Mutating a nanobody against an acyl carrier protein

The target is an acyl carrier protein from Bacteroidota: MERDELLEMAREEIFDKMHEFNYINNIEVIDDVREDSNLSSDLAMDIFDLLEVLMGIEEKMDIRIPDDVFGDKSVDELTVGIFVDMLYDWFKSK

The starting nanobody, numbered sequentially along its chain, is: EVQLVESGGGLVQPGGSLRLSCAASGRTFSDYQVGWFRQAPGKGRELVASISSNGGSTYYPDSVEGRFTISRDNAKRMVYLQMNSLRAEDTAVYYCAAAEAGGYVGAGPYWGQGTQVTVSS

Modelled complex:
């Protein structure tokens, strides 16, 4: 699995789970979910939204992602790119 | 630091109602947002209701909107999920989860052990 494949999967999951945010934050197409989008300030995600995205990725890949992959970061410290980088680093370390 | 115990699950007929409870112990429960998740056989967990720490905001996905109601009593350290108009597809293990707003993602939420809800005629 390549980083670009994981990035696209993550963008799709974020877009699919942000149904209400599409109305509030004017996110109408998947291209609006950018690598530099902040999960909190740009995408209005909270911790439960992030958990749902992770659960979607786990289901698609038939894996379990440990709770501690993101270390001491809060949701407002993650962009889509950082989220994917940290998750990808975990995948490569297996 | 926070321990959660679900109760109230059981067998119910389609169209019936159940009320789930989530009892919390440990530190400052009033600082935590709480969600109810469910996991059907062979499927991943999905969020079915959440409530802010002070109870002022609630959220429901379309699949349960209008049928499920989350509420909380911070003095009793309880969160409730009232489930009405139950359908076979609501059959799942239901978990409550608590997470501190602004907390670290790596700490994760605290999870209960789950309570089984079965909707069958």
């Amino acid at each position: 699995m390549e980083r670009d494949e994981l990035l696209e999967m993550a963008r799709e999951e974020i877009f699919d789970k942000m149904h209400e945010f599409n109305y509030i934050n004017n996110i109408e197409v998947i291209d609006d979910v950018r690598e530099d989008s902040n999960l909190s300030s740009d995408l209005a995600m909270d911790i439960f939204d992030l958990l749902e995205v992770l659960m979607g990725i786990e289901e698609k890949m038939d894996i379990r992602i440990p709770d501690d992959v993101f270390g001491d970061k809060s949701v407002d410290e993650l962009t889509v790119g950082i989220f994917v980088d940290m998750l990808y680093d975990w995948f490569k370390s297996k | 630091e926070v321990q959660l115990v679900e109760s109230g699950g059981g067998l119910v007929q389609p169209g019936g109602s159940l009320r789930l409870s989530c009892a919390a112990s440990g530190r400052t429960f009033s600082d935590y947002q709480v969600g109810w998740f469910r996991q059907a056989p062979g499927k991943g967990r999905e969020l079915v209701a959440s409530i802010s720490s002070n109870g002022g905001s609630t959220y429901y996905p379309d699949s349960v909107e209008g049928r499920f109601t989350i509420s909380r009593d911070n003095a009793k350290r309880m969160v409730y999920l009232q489930m009405n108009s139950l359908r076979a597809e609501d059959t799942a293990v239901y978990y409550c989860a608590a997470a501190e707003a602004g907390g670290y993602v790596g700490a994760g939420p605290y999870w209960g052990q789950g309570t089984q809800v079965t909707v069958s005629s």

All structures and binding outcomes here are computational predictions, and none has been measured.

What happens if the nanobody takes S to Y at position 50, a CDR2 site resting against the target's F48? The mutation is predicted to weaken binding, so the starting sequence remains the template, the best design so far. The mutant cannot be placed reliably on the target, though one possibility is that a rigid ring is too bulky here.

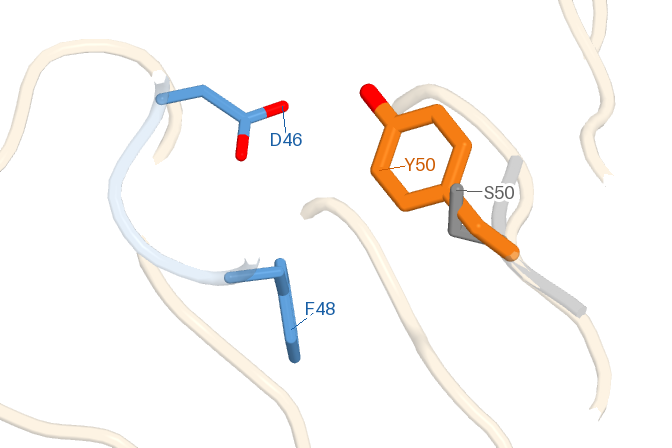
S to Y at position 50 near target D46 and F48, with the old side chain gray, the new one orange and target residues blue. The close-ups each come from a single predicted structure, whose polar contacts are dashed; the text follows the consensus of the predictions, so the two can differ.

How does the nanobody fare with V to E at position 34, A to R at position 97 and A to G at position 99? V34 in CDR1 grazes the target's F48, and both CDR3 alanines lie against it. The combination is expected to hurt and is dropped. No dependable complex emerges, but new charges beside a hydrophobic ring may be costly.

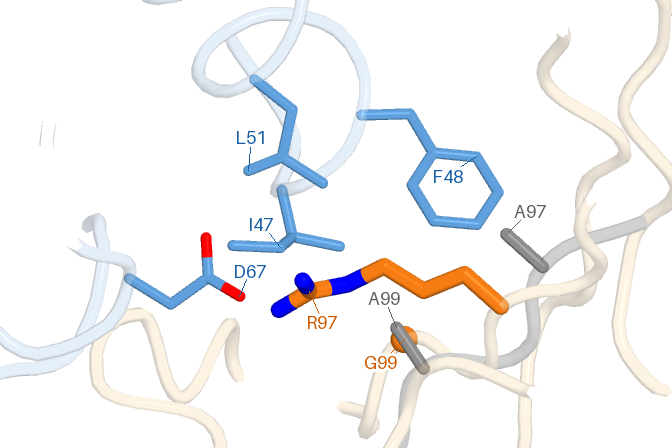
A to R at position 97 and A to G at position 99, with target I47, F48, L51 and D67.

What about V to M at position 34, G to A at position 106 and A to I at position 107? V34 skims the target's F48, while in CDR3, G106 shares a backbone hydrogen bond with target G71 and A107 brushes that residue. This mutant is predicted to impair binding, and the template stays. Its placement is uncertain, and no single mutation can be blamed.

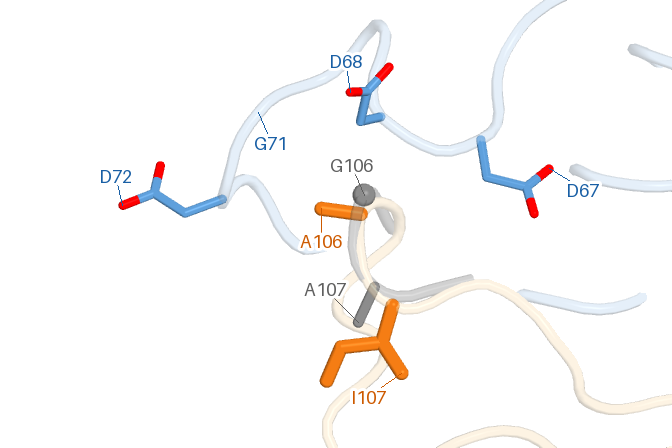
G to A at position 106 and A to I at position 107, with target D67, D68, G71 and D72.

What does S to K at position 50 do, replacing the serine beside the target's F48? It is predicted to strengthen binding, and the mutant becomes the template. Lysine still touches F48 and forms salt bridges with target D46 and D49. A flexible chain with a positive tip probably suits this ring flanked by acids better than serine or tyrosine does.

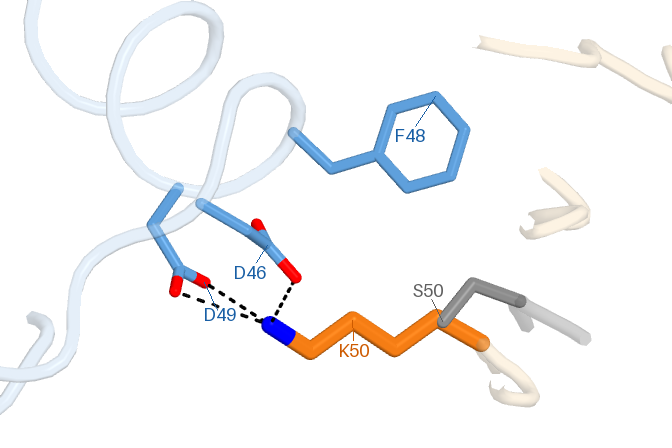
S to K at position 50, with target D46, F48 and D49.

In CDR3, P109 lies against the target's F48 and L51, so what follows from P to L at position 109? The mutation is expected to enhance affinity and is carried forward. Leucine meets target L51 and D67, and the nanobody's framework R45 gains salt bridges to target E58 and D67. These gains may outweigh R45's approach to the target's positive R64 and the loss of hydrogen bonds to target D46 and E52.

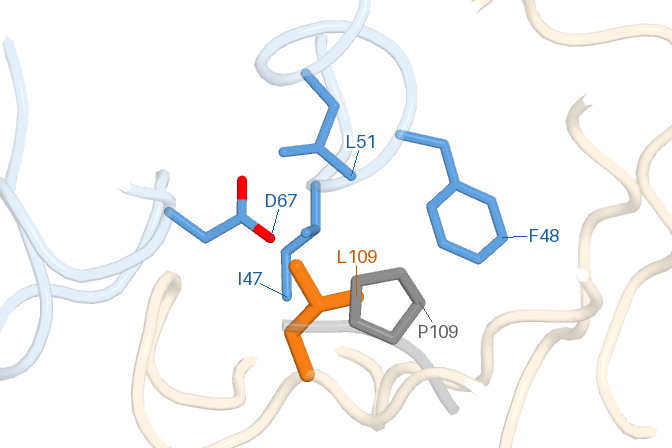
P to L at position 109, with target I47, F48, L51 and D67.

What comes of combining V to I at position 34, G to A at position 106 and L to N at position 109? In this template, V34 grazes target F48, G106 only skims the region around target G71, and L109 contacts target L51 and D67. The set is predicted to weaken binding greatly and is discarded. A106 reaches target D68 and N109 still touches L51, but the nanobody's R45 loses its salt bridges, which may explain part of the decline.

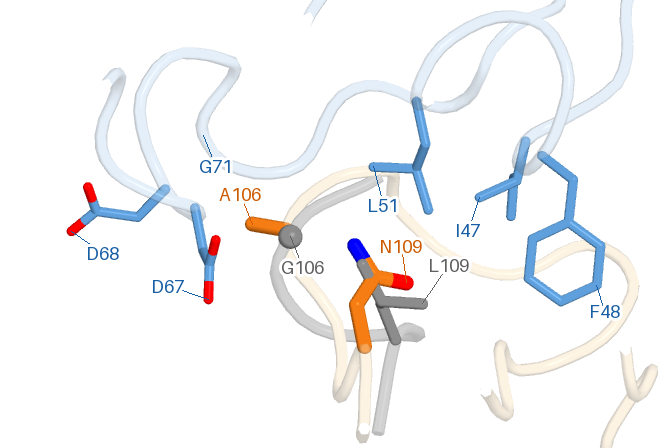
L to N at position 109 and G to A at position 106, with target residues including L51, D67, D68 and G71.

Does the template gain or lose from G to A at position 35, A to F at position 99 and A to T at position 107? G35 in CDR1 brushes target F48, A99 sits against target I47 and F48, and A107 grazes target G71. Together they are expected to help, and all enter the template. A35 now presses on F48, F99 rests on I47, and the nanobody's G106 regains its backbone bond to G71. Its F37 and V105 also engage target L51 and I47, respectively, suggesting a snugger hydrophobic fit, although the credit cannot be divided.

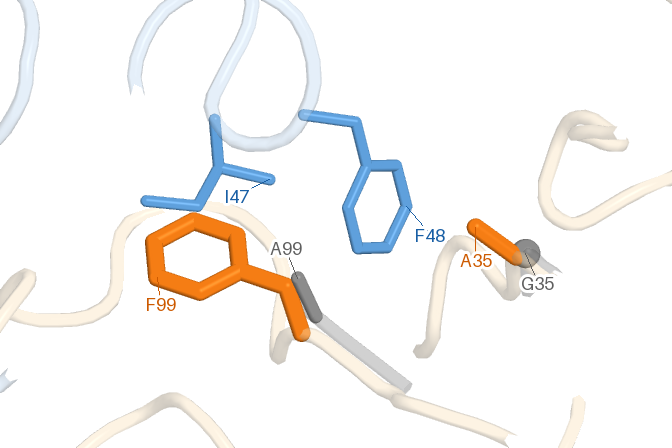
A to F at position 99 and G to A at position 35, with target I47 and F48.

What does L to N at position 109 do alone, replacing the leucine against target L51 and D67? It is expected to reduce affinity sharply, so leucine stays. There is no trustworthy model of this complex. Since the side chains are similar in size, the result suggests that this site needs leucine's nonpolar character.

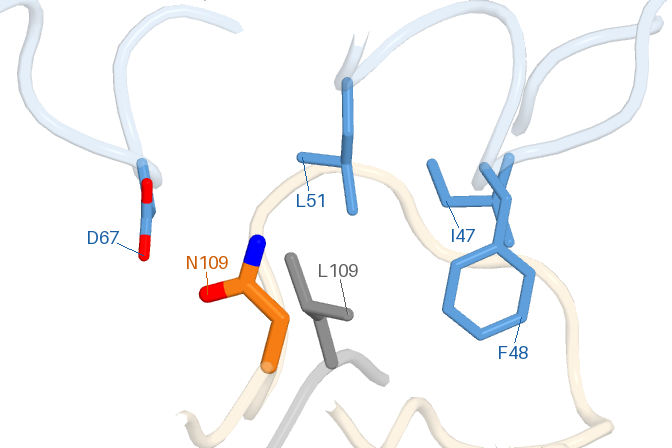
L to N at position 109, with target I47, F48, L51 and D67.

How about Q to S at position 33, K to S at position 50 and L to F at position 109? Q33 in CDR1 hydrogen-bonds to target D46, K50 pairs with target D46 and D49, both touch target F48, and L109 meets target L51 and D67. The mutant is predicted to impair binding severely and is set aside. Its docking is unresolved, but removing the positive charge at position 50 is a plausible contributor.

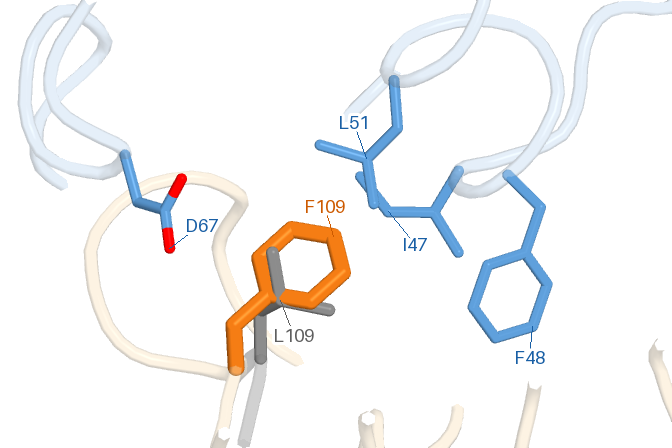
L to F at position 109, with target I47, F48, L51 and D67.

With the nanobody's F99 resting on target I47, what is the effect of F to I at position 99? It is expected to hurt considerably, and phenylalanine is retained. Isoleucine touches both I47 and target F48, yet the framework's F37 and W111 lose contact with target L51. The ring may help seat the wider interface in a way the branched chain does not.

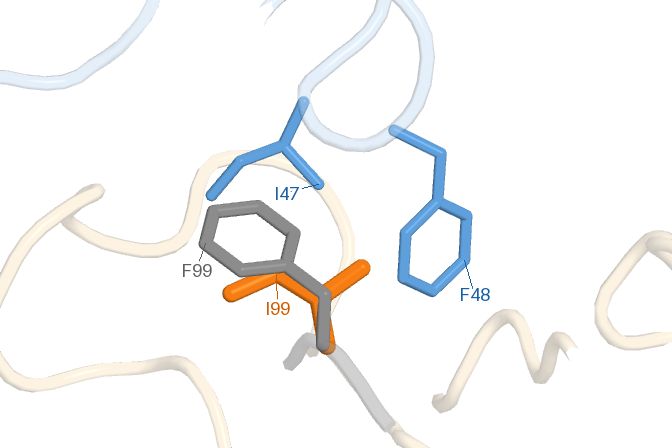
F to I at position 99, with target I47 and F48.

What happens with G to Q at position 106, where glycine's backbone bonds to that of target G71? This mutation is predicted to weaken binding and is left behind. Glutamine lies against target D68 and G71, but the backbone bond disappears, as does contact between the nanobody's L109 and target D67. Having no side chain may let glycine settle the loop close to the target.

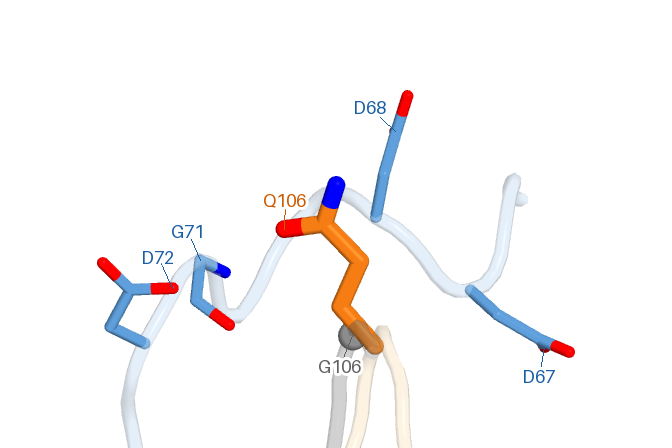
G to Q at position 106, with target D67, D68, G71 and D72.

How does A to T at position 35 play out, where alanine's methyl group meets target F48? The template keeps alanine, because threonine is expected to reduce affinity greatly. T35 still contacts F48, and the nanobody's F99 now does too, but its W111 parts from target L51. The space probably has little room for a branched, partly polar group.

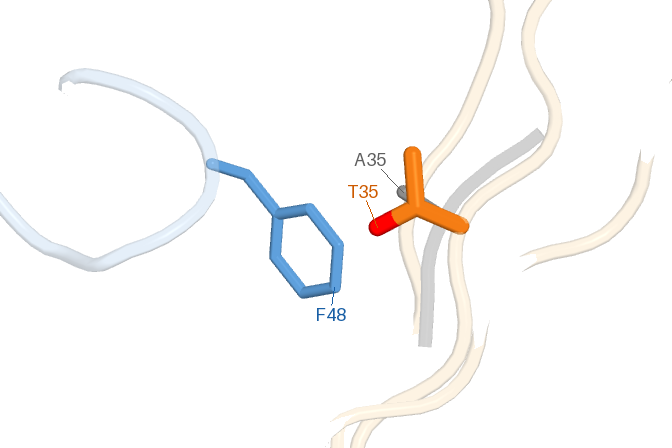
A to T at position 35, with target F48.

What results from K to S at position 50, F to P at position 99 and L to P at position 109? K50 bridges to target D46 and D49, F99 touches target I47, and L109 meets target L51 and D67. The combination is predicted to impair binding heavily and is not kept. No reliable structure shows why, though it removes both a positive charge and hydrophobic bulk, and prolines could distort CDR3.

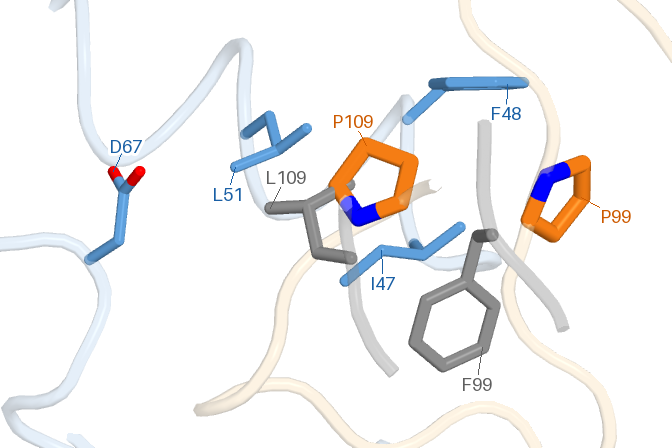
L to P at position 109 and F to P at position 99, with target I47, F48, L51 and D67.

And what of K to R at position 50, A to V at position 97 and Y to G at position 104? K50 pairs with target D46 and D49 near the target's positive K17, A97 grazes target F48, and Y104 in CDR3 lies against target D72 and K73. This mutant is predicted to improve binding and becomes the template. R50 keeps the salt bridges without the close approach to K17, while V97 and G104 make only glancing contact. The nanobody's T107 gains a backbone bond to target G71 and touches D72. Less repulsion and a resettled loop may both contribute, but neither is isolated.

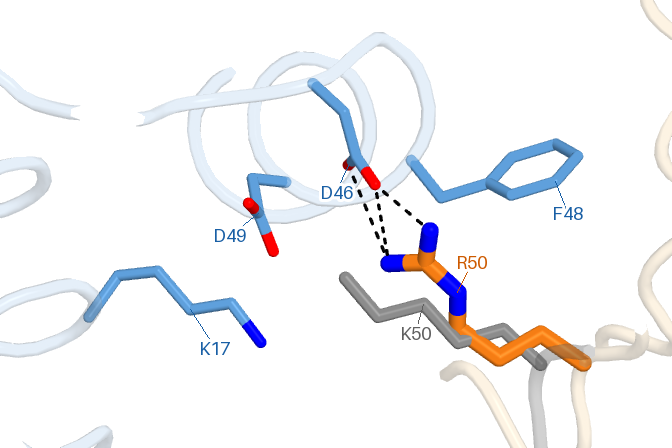
K to R at position 50, with target K17, D46, F48 and D49.

Where do Y to A at position 59, V to I at position 97 and G to D at position 106 lead? Y59 in CDR2 rests on target F21, V97 skims target F48, and G106 bonds to the backbone of target G71. The set is expected to hurt, so the template stands. I97 now meets F48, and D106 hydrogen-bonds to the backbone of target V69, F70 and G71. However, A59 lets go of F21, and the nanobody's L109 and W111 lose their hold on target D67. Those losses, or an acid placed near target D67 and D68, may outweigh the added bonds.

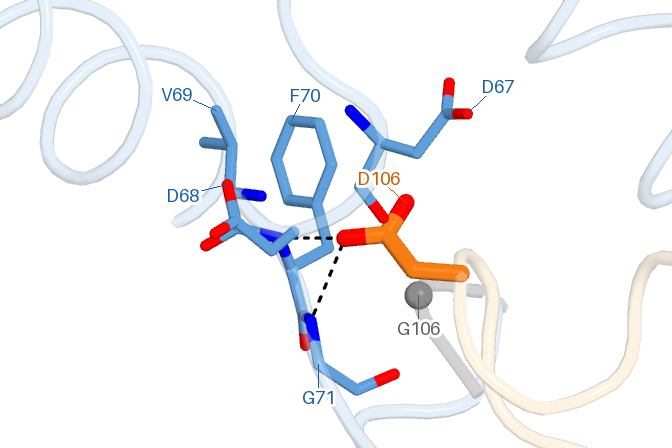
G to D at position 106, with target D67, D68, V69, F70 and G71.

What does N to D at position 54 do, at a CDR2 site with no lasting target contact? Binding is predicted to stay about the same, and the template keeps asparagine. Aspartate also finds no steady partner, so its charge is probably too distant to matter.

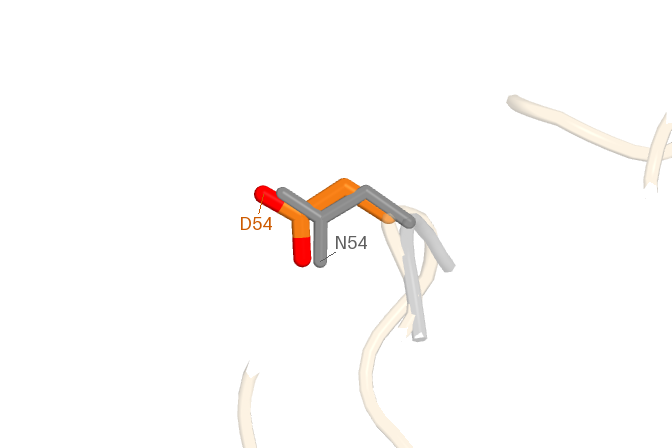
N to D at position 54, with no target residue close enough to be drawn.

How does F to W at position 99 fare, replacing the ring against target I47? It is expected to reduce affinity, and phenylalanine remains. Tryptophan also rests on I47, so the contacts do not explain the difference. Taken with the isoleucine mutant, it suggests that shape and size matter here as well as hydrophobicity.

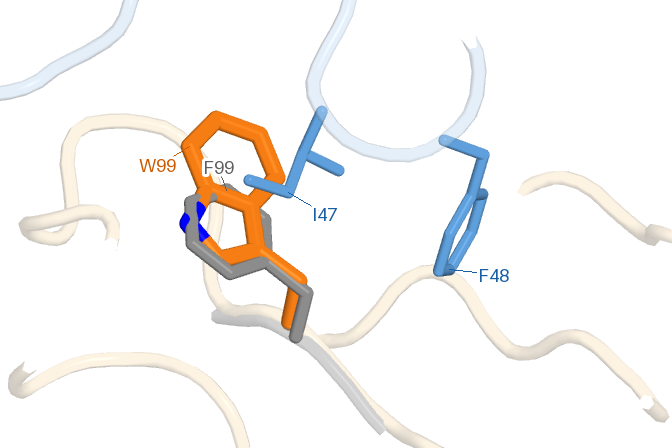
F to W at position 99, with target I47 and F48.

The best design overall carries A35, R50, V97, F99, G104, T107 and L109. Together these mutations are predicted to strengthen binding greatly over the start, and the interface is modelled with confidence.

Its sequence is: EVQLVESGGGLVQPGGSLRLSCAASGRTFSDYQVAWFRQAPGKGRELVARISSNGGSTYYPDSVEGRFTISRDNAKRMVYLQMNSLRAEDTAVYYCVAFEAGGGVGTGLYWGQGTQVTVSS

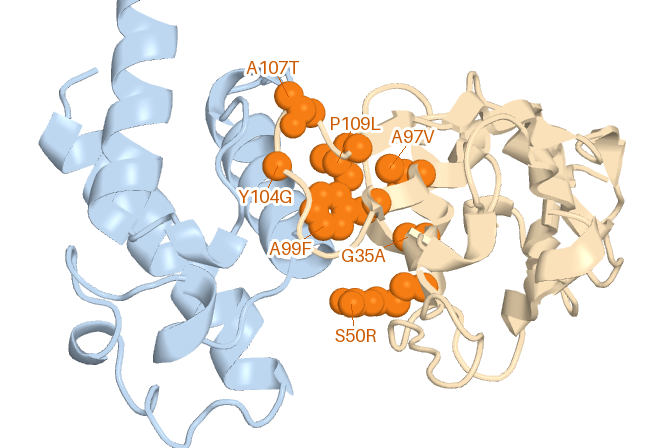
The whole final complex, with the target pale blue, the nanobody pale orange and side chains that differ from the start as orange spheres.

The predictions favor a binder that covers the target's hydrophobic helical patch of I47, F48, L51 and M55 with closely fitted side chains. On the nanobody, that means a small alanine at position 35, phenylalanine at 99 and leucine at 109, supported by F37, V105 and W111. They also favor positive partners for the surrounding acids: lysine or arginine at position 50 for target D46 and D49, and R45 for target E58. CDR3 adds backbone bonds from V105, G106 and T107 to the target's K73 and G71, with glycine preferred at position 106.

The mutations to avoid, by these predictions, are tyrosine at nanobody position 50, threonine at 35, isoleucine or tryptophan at 99, asparagine at 109 and glutamine at 106. Be wary, too, of any mutation that gains a local contact while loosening the hold on the target's L51 or D67.